Reshaping a nanobody against a Clp protease subunit

The target is the proteolytic subunit of the ATP-dependent Clp protease from Pseudonocardiaceae: MLRERVIMLRSEVDDAEANRITAQLLLLEQADPTADIHLYINSPGGLVTAGMAIFDTMRLIRPDVVTWAAGLAAGIAQVLLSEGARGKRYALPHAKIMMRQPTGPPHPDRIQLDLLDRTNREMTAIIAAQTGQPVERIAADSAAGTWFSATEALDYGLVDGIRDRLSRHSH

The starting binder is a nanobody of 116 residues: QVQLVESGGGLVRTGGSLRLSCAASGSIGGKTVSKWYRQAPGLQREWIATISSEGRVRYASSVEGRFTGSRENEETVYLYLNNLEPEDTAVYYCEVTSLSTERDYWGQGTQVTVSS

Structure prediction before any mutation:
Amino acid sequence: MLRERVIMLRSEVDDAEANRITAQLLLLEQADPTADIHLYINSPGGLVTAGMAIFDTMRLIRPDVVTWAAGLAAGIAQVLLSEGARGKRYALPHAKIMMRQPTGPPHPDRIQLDLLDRTNREMTAIIAAQTGQPVERIAADSAAGTWFSATEALDYGLVDGIRDRLSRHSH
Amino acid sequence: QVQLVESGGGLVRTGGSLRLSCAASGSIGGKTVSKWYRQAPGLQREWIATISSEGRVRYASSVEGRFTGSRENEETVYLYLNNLEPEDTAVYYCEVTSLSTERDYWGQGTQVTVSS
Repeated sequence: MLRERVIMLRSEVDDAEANRITAQLLLLEQADPTADIHLYINSPGGLVTAGMAIFDTMRLIRPDVVTWAAGLAAGIAQVLLSEGARGKRYALPHAKIMMRQPTGPPHPDRIQLDLLDRTNREMTAIIAAQTGQPVERIAADSAAGTWFSATEALDYGLVDGIRDRLSRHSH
Repeated sequence: QVQLVESGGGLVRTGGSLRLSCAASGSIGGKTVSKWYRQAPGLQREWIATISSEGRVRYASSVEGRFTGSRENEETVYLYLNNLEPEDTAVYYCEVTSLSTERDYWGQGTQVTVSS
């Protein structure tokens, strides 16, 4: 996998998974600072802080990170999918992409509600930049937990292309 | 089969303007997403803009504020190039994806050359 410059996000995004992926991104940059890195995503999401560590590392390193939705990209995993290098964000034909608000702890106090609201606004702004959609639409669709097929994700701006078979790219 | 044809390229001075067109030779069928790319010799292809089926346009940072995309219909889109600079010199390509069939269509490109 790493010799082919391929990283797999195949589970919930937690601190251990984020540490592994960020280490892999940095190792691949060190090995070749110019060749593309491929990140395949099949994840229900997870911790926003863990996902943001991956997000920031993708932006820090010099190689383009090519992202692929393979199965499911939900919540923070959708944010990682859509932060791939411009023009290099892909979905496999049967991938499902889901925008979802960050969830807070059960029974949050006023301070926890304020932190959740700030996090939600930050994620909304990021997704608006990724898609070119107005923040109001992102907020509404995230609150609704909106599901996107590969073609809907392409039209919405969550990905840049759909890869369905080898013959497709031989146009 | 349907073919895409880009047109409107040419030679222009720095600060000049061009309008590029991308037109399909026939009906693609259904809604489409259109993208503009450019490629200078020896460089990787660069994404420029995406025009959604509803006509909303997203731009690369290198061209935002100077280029404007628009959709006439499912088979025809435009890219207006303003305040052109020598680094904008490239072959400009259009890609169209059918949302119903997921087929991608590419044109052969149109050359834009910006002189000092």

The site centres on a target helix carrying Thr151, Leu154 and Asp155, flanked by loops bearing Arg86, Gly87, Gly132 and Asp160. All three CDRs reach it, as does the binder's framework Trp47. Numbering is sequential along each chain and follows no antibody scheme. All structures are predicted, and every verdict on binding comes from scoring their interfaces, with nothing measured. Each design is made from the best so far, the template, and compared with it.

1. E102G removes a CDR3 glutamate that rests against the target's Thr151. The design scores level with the starting nanobody, which remains the template. Gly102 only grazes Thr151, so the lost packing seems to count for little in this setting.

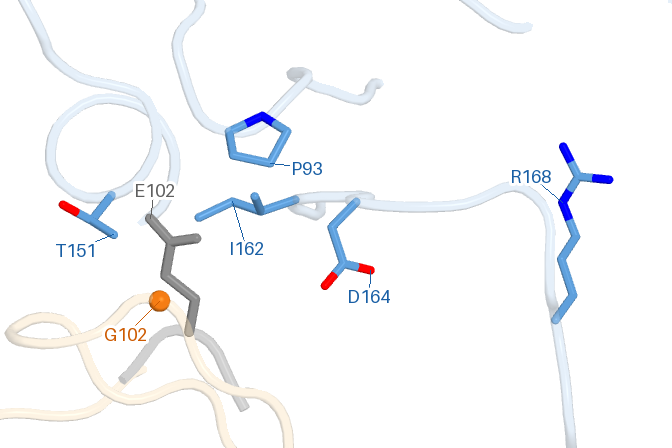
E102G near the target's Thr151, Ile162 and Arg168, with the old side chain gray, the new one orange and target residues blue. These views use one predicted model apiece and draw its polar contacts as dashes; a bond that most other predictions lack is treated as absent in the text.

2. L99H replaces a CDR3 leucine lying against the target's Thr151 and Asp155. This design scores above the template and takes its place. His99 keeps those contacts, reaches the target's Glu152 and hydrogen-bonds to Asp155, although the binder's Glu102 eases off Thr151. A ring that can both pack and donate a hydrogen bond plausibly suits this acidic stretch of helix.

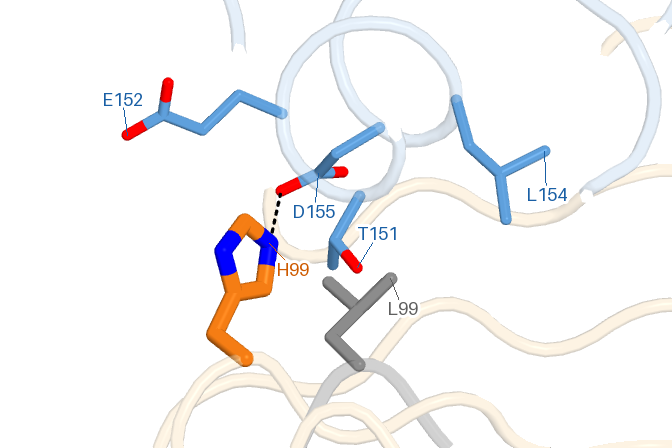
L99H with the target's Thr151, Glu152, Leu154 and Asp155.

3. R56T/R58Q/H99Q alters CDR2 and CDR3 together. Arg56 skims the target's Gly132 and Gln133, Arg58 pairs with its Asp160 while sitting near the like charge of Arg89, and His99 holds Asp155 and its neighbours. By the score the result is far inferior. No reliable pose emerges, so there are no new contacts to read and no single change to blame.

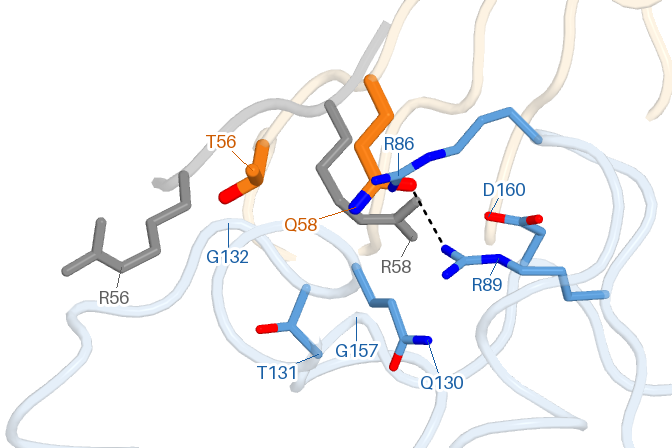
R58Q and R56T among the target's Arg86, Arg89, Gly132 and Asp160.

4. In K35R/E95F/D104T, the CDR1 lysine being replaced hydrogen-bonds to the backbone of the target's Asp160. In CDR3, Glu95 has no lasting contact and Asp104 just brushes the target's Ile162. The design scores far below the template, and the prediction cannot place it with confidence. Added bulk at 35 and 95 might crowd the binding face, but that is conjecture.

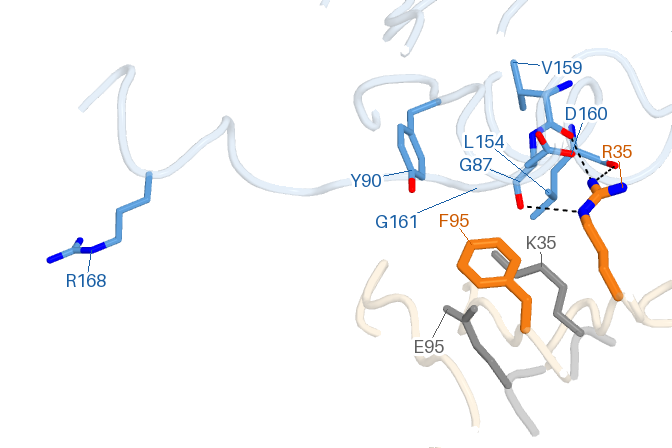
K35R and E95F facing the target's Gly87, Leu154 and Asp160.

5. V33L/S98K/D104G changes a CDR1 valine seated on the target's Leu154 and Asp155, plus CDR3 residues in faint contact with its Thr151 and Ile162, respectively. This combination also scores far below the template, without a trustworthy pose. Leucine may be too long for the valine's seat, though the accompanying changes could equally be responsible.

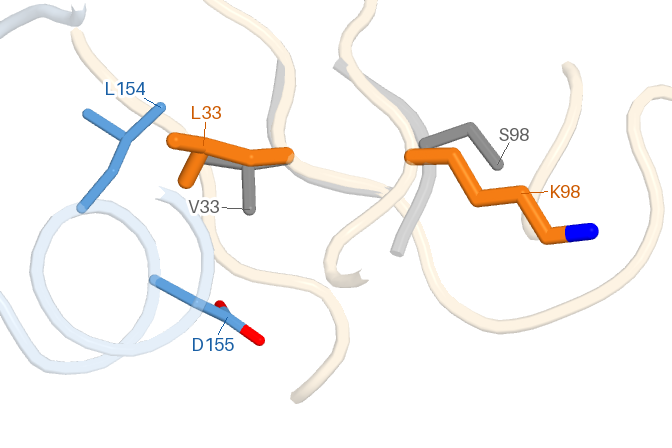
V33L and S98K, laid onto the template's pose, beside the target's Leu154 and Asp155.

6. K35L, made alone, gives up the CDR1 lysine's hydrogen bond to the target's Asp160 backbone. The design is superior by the score and becomes the template, now K35L/L99H. Leu35 settles against the target's Leu154, while the binder's Thr97 moves from Leu154 to Thr151. Next to that hydrophobic residue, a leucine is probably easier to bury than a charged amine.

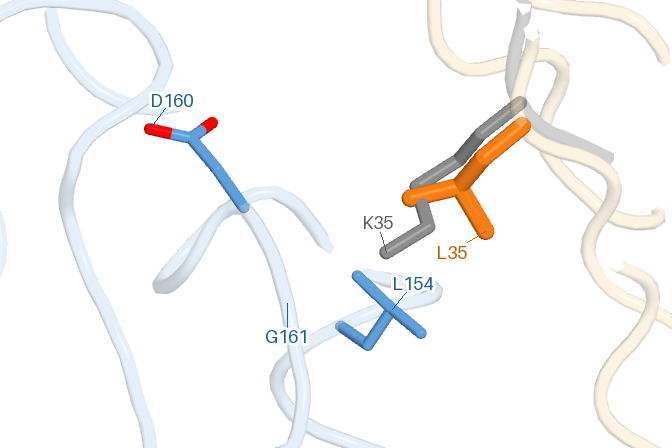
K35L with the target's Leu154, Asp160 and Gly161.

7. E102G returns on the new template, where the CDR3 glutamate makes only a glancing contact with the target's Thr151. This time it scores below the template. Gly102 grazes Thr151 much as before, so the contacts do not explain the drop. Glycine may simply loosen the loop.

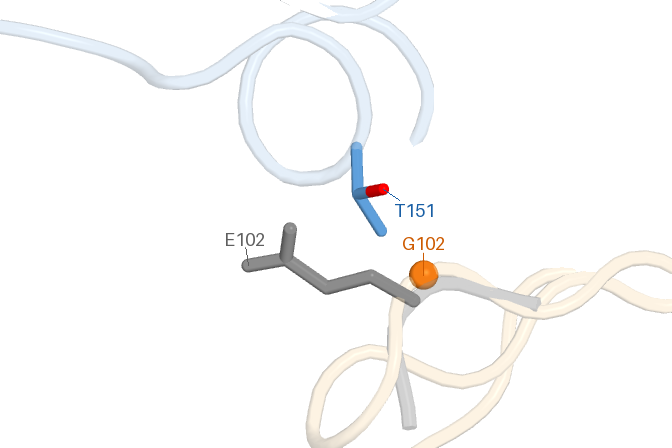
E102G beside the target's Thr151.

8. L35I/S53G/Y59E changes the CDR1 leucine on the target's Leu154 and two CDR2 residues. Ser53 hydrogen-bonds to the target's Asp155 through backbone and hydroxyl, and Tyr59 to its Arg86 through the backbone. The design is far inferior by the score. Ile35 still meets Leu154 and the backbone bonds survive, but the hydroxyl bond is gone, as is one from the binder's Ser61 to Arg86. These losses may matter, although no change is isolated.

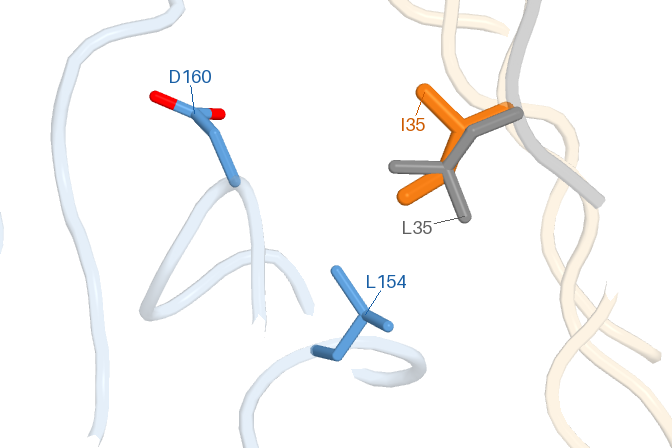
L35I next to the target's Leu154 and Asp160.

9. S52N/R58K/Y59H stays within CDR2. Ser52 lightly touches the target's Asp155, Arg58 forms its salt bridge with Asp160, and the Tyr59 backbone bonds to Arg86. The template scores above this design. Asn52 packs against Asp155 and bonds to its backbone, and His59 keeps the link to Arg86. Lys58 exchanges the salt bridge for a bond to the target's Gln130 backbone, yet remains near Arg89. Keeping that repulsion without the compensating ion pair is one possible cost.

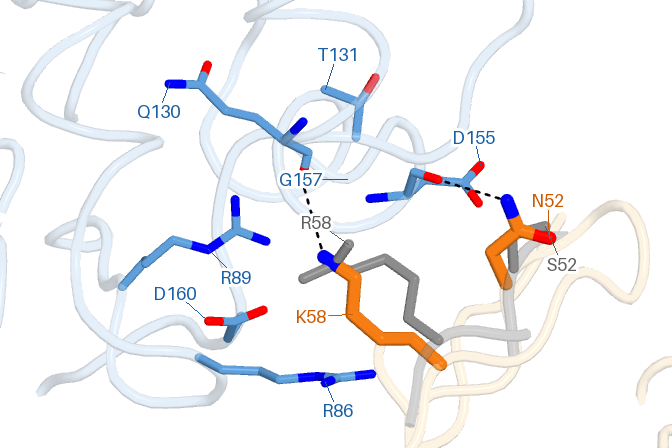
R58K and S52N with the target's Arg89, Gln130, Asp155 and Asp160.

10. R58Q/E95D/H99L replaces the CDR2 arginine near the target's Asp160 and Arg89, shortens the non-contacting Glu95 in CDR3, and swaps the histidine bonded to Asp155 back to leucine. The design scores above the template and succeeds it, as K35L/R58Q/E95D.

The pose shifts. Gln58 hydrogen-bonds to the target's Arg86 and Ala129 backbone and lies against Gly132. Leu99 covers Thr151 and Asp155, while Asp95 makes no steady contact. The binder's Leu35 moves from Leu154 to Asp160, and its framework Tyr37 engages Gly87. The links from the binder's Glu54 to Arg137 and Tyr59 to Arg86 are lost. A neutral amide plausibly fits between the target's arginines better than another positive charge. Still, the credit belongs to the whole set, and R58Q was also part of the much poorer design 3.

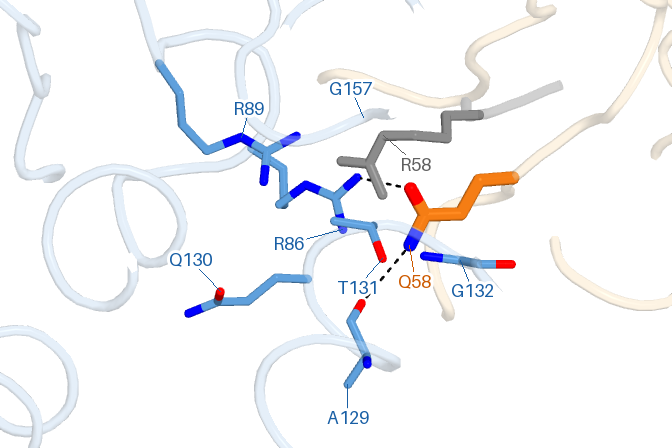
R58Q among the target's Arg86, Arg89, Ala129 and Gly132.

11. V33W puts a large ring in place of the CDR1 valine on the target's Leu154 and Asp155. The design scores far below the template. Trp33 packs against Leu154 and Asp160 and bonds to the Leu154 backbone, but the binder's framework lets go: Tyr37 loses the target's Gly87, and Arg45 its bond to the His171 backbone. The ring probably props the surfaces apart.

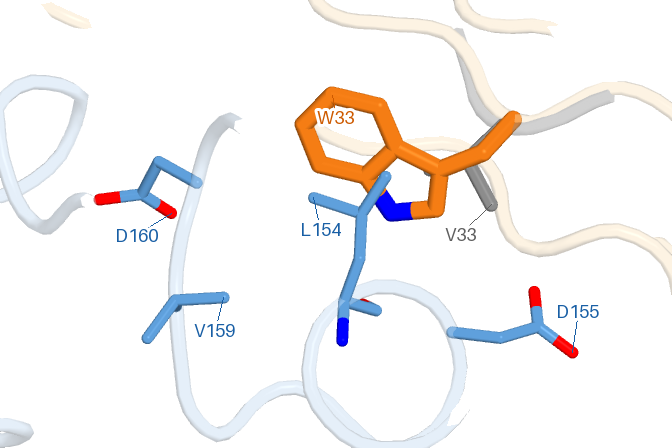
V33W with the target's Leu154, Asp155 and Asp160.

12. T97A trims a CDR3 threonine that, in this template, again leans on the target's Leu154. Small as the change is, the design is far inferior by the score. Ala97 holds no lasting contact, the pose moves, and the binder's Arg45 and Gln58 lose their bonds to His171 and Arg86. The branched side chain appears to help seat the whole nanobody.

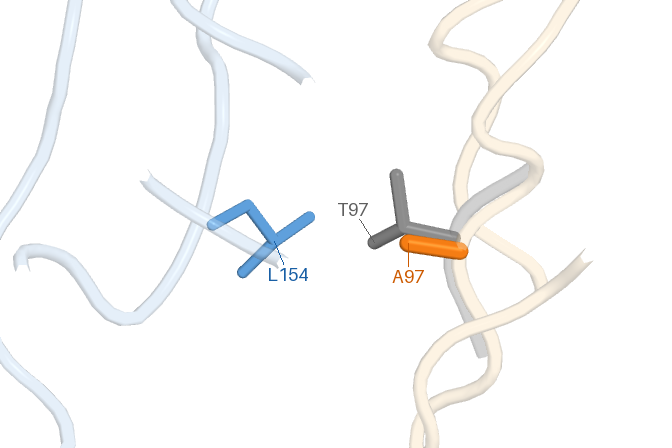
T97A beside the target's Leu154.

13. R56D reverses the charge of a CDR2 arginine that now hydrogen-bonds to the target's Thr131 and Tyr156 backbones and lies along Gln133. It scores far below the template. Asp56 finds no steady partner, and the binder's Arg45 again loses its bond to His171. Backbone carbonyls need a donor, and a short carboxylate presumably offers neither that nor the reach.

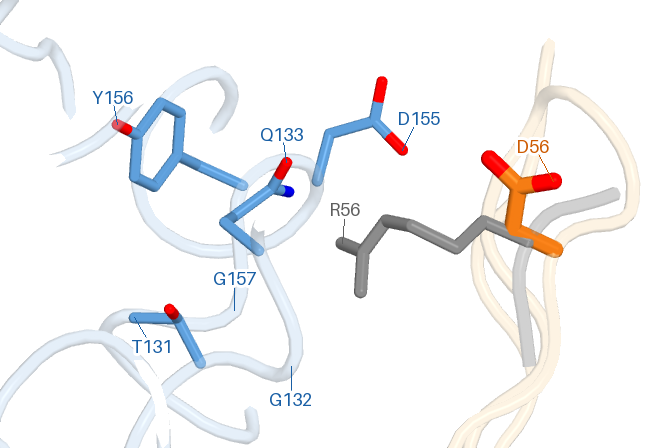
R56D near the target's Thr131, Gln133 and Tyr156.

14. L99R brings a positive charge to the CDR3 position resting on the target's Thr151 and Asp155. By the score, the template is far superior. Arg99 keeps the packing and forms a salt bridge with Asp155, but the pose shifts. The binder's Leu35 returns from Asp160 to Leu154, Gln58 gains a bond to the Gln130 backbone, and Tyr37 leaves Gly87. Accommodating the long side chain seems to cost more than the ion pair repays.

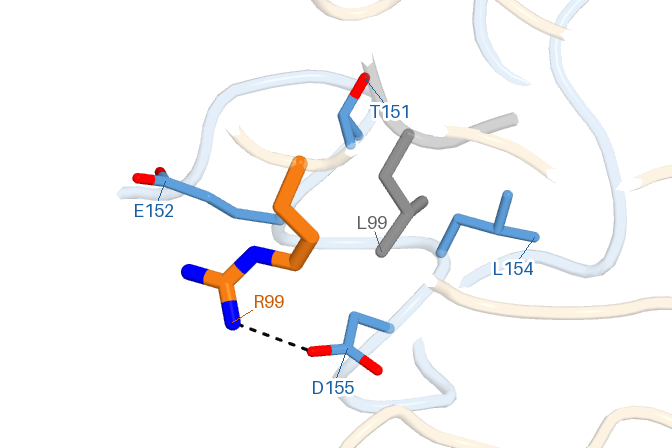
L99R with the target's Thr151, Glu152 and Asp155.

15. S53E replaces the CDR2 serine whose backbone and hydroxyl bond to the target's Asp155. The design falls far below the template in score. Glu53 retains the backbone bond and packs against Asp155, but sets one carboxylate beside another. That repulsion likely unsettles the wider interface, where the binder's Gln44, Arg45 and Arg56 lose contacts with Lys88, His171 and Gln133, respectively.

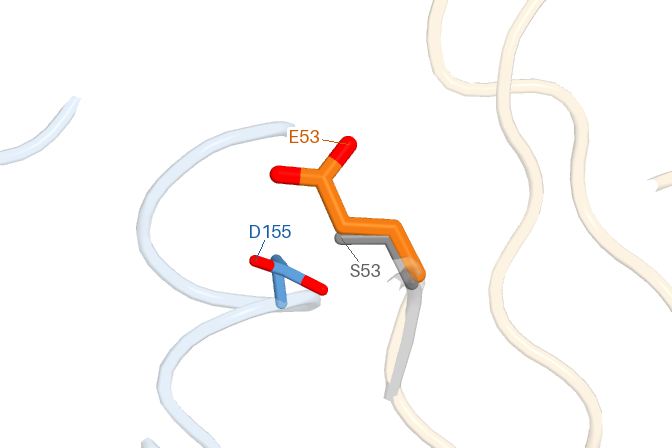
S53E next to the target's Asp155.

16. L99V shortens the CDR3 leucine spanning the target's Thr151 and Asp155. This design scores below the template. Val99 scarcely reaches Thr151 and misses Asp155, and the binder's Arg56 comes off Gln133. Valine is probably too short to cover this part of the helix.

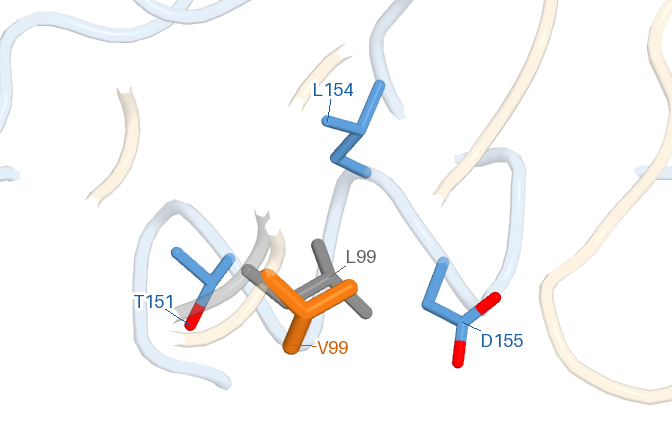
L99V with the target's Thr151, Leu154 and Asp155.

The best overall is design 10, K35L/R58Q/E95D, which scores far above the start and has a confidently predicted interface: QVQLVESGGGLVRTGGSLRLSCAASGSIGGKTVSLWYRQAPGLQREWIATISSEGRVQYASSVEGRFTGSRENEETVYLYLNNLEPEDTAVYYCDVTSLSTERDYWGQGTQVTVSS

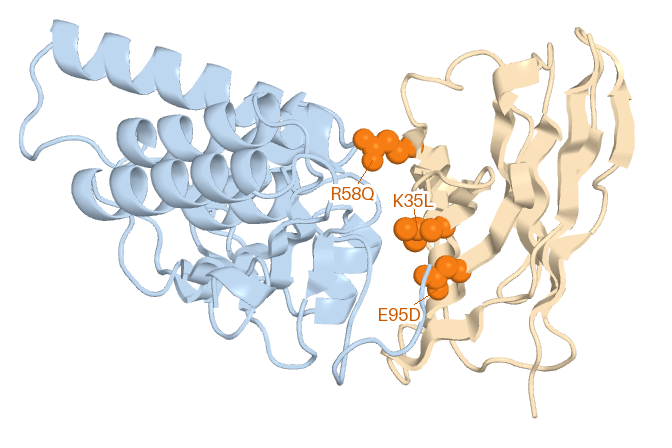
The final complex, with the target pale blue, the binder pale orange and side chains that differ from the start as orange spheres.

The predictions favor a binder that fits closely around the target's Leu154 and Asp155. That means a compact valine at 33, threonine at 97 and leucine in preference to lysine at 35, with a small hydrogen-bond donor at 53 for Asp155. Position 99 suits a medium-sized side chain, leucine or histidine, that spans Thr151 and Asp155. Against the neighbouring loops, the favored arrangement has Arg56 donating to the target's backbone and a neutral Gln58 beside Arg86, though the glutamine's contribution is never isolated. The binder's framework completes the modelled interface, with Tyr37 and Trp47 on Gly87, Gln44 at Thr34 and Lys88, and Arg45 and Trp106 on His171.

The predictions disfavor a bulky ring at 33, acids at 53 or 56, alanine at 97, arginine or valine at 99 and, in one of the backgrounds tried, glycine at 102. Here a new hydrogen bond or salt bridge is expected to help binding only if the rest of the nanobody stays well seated.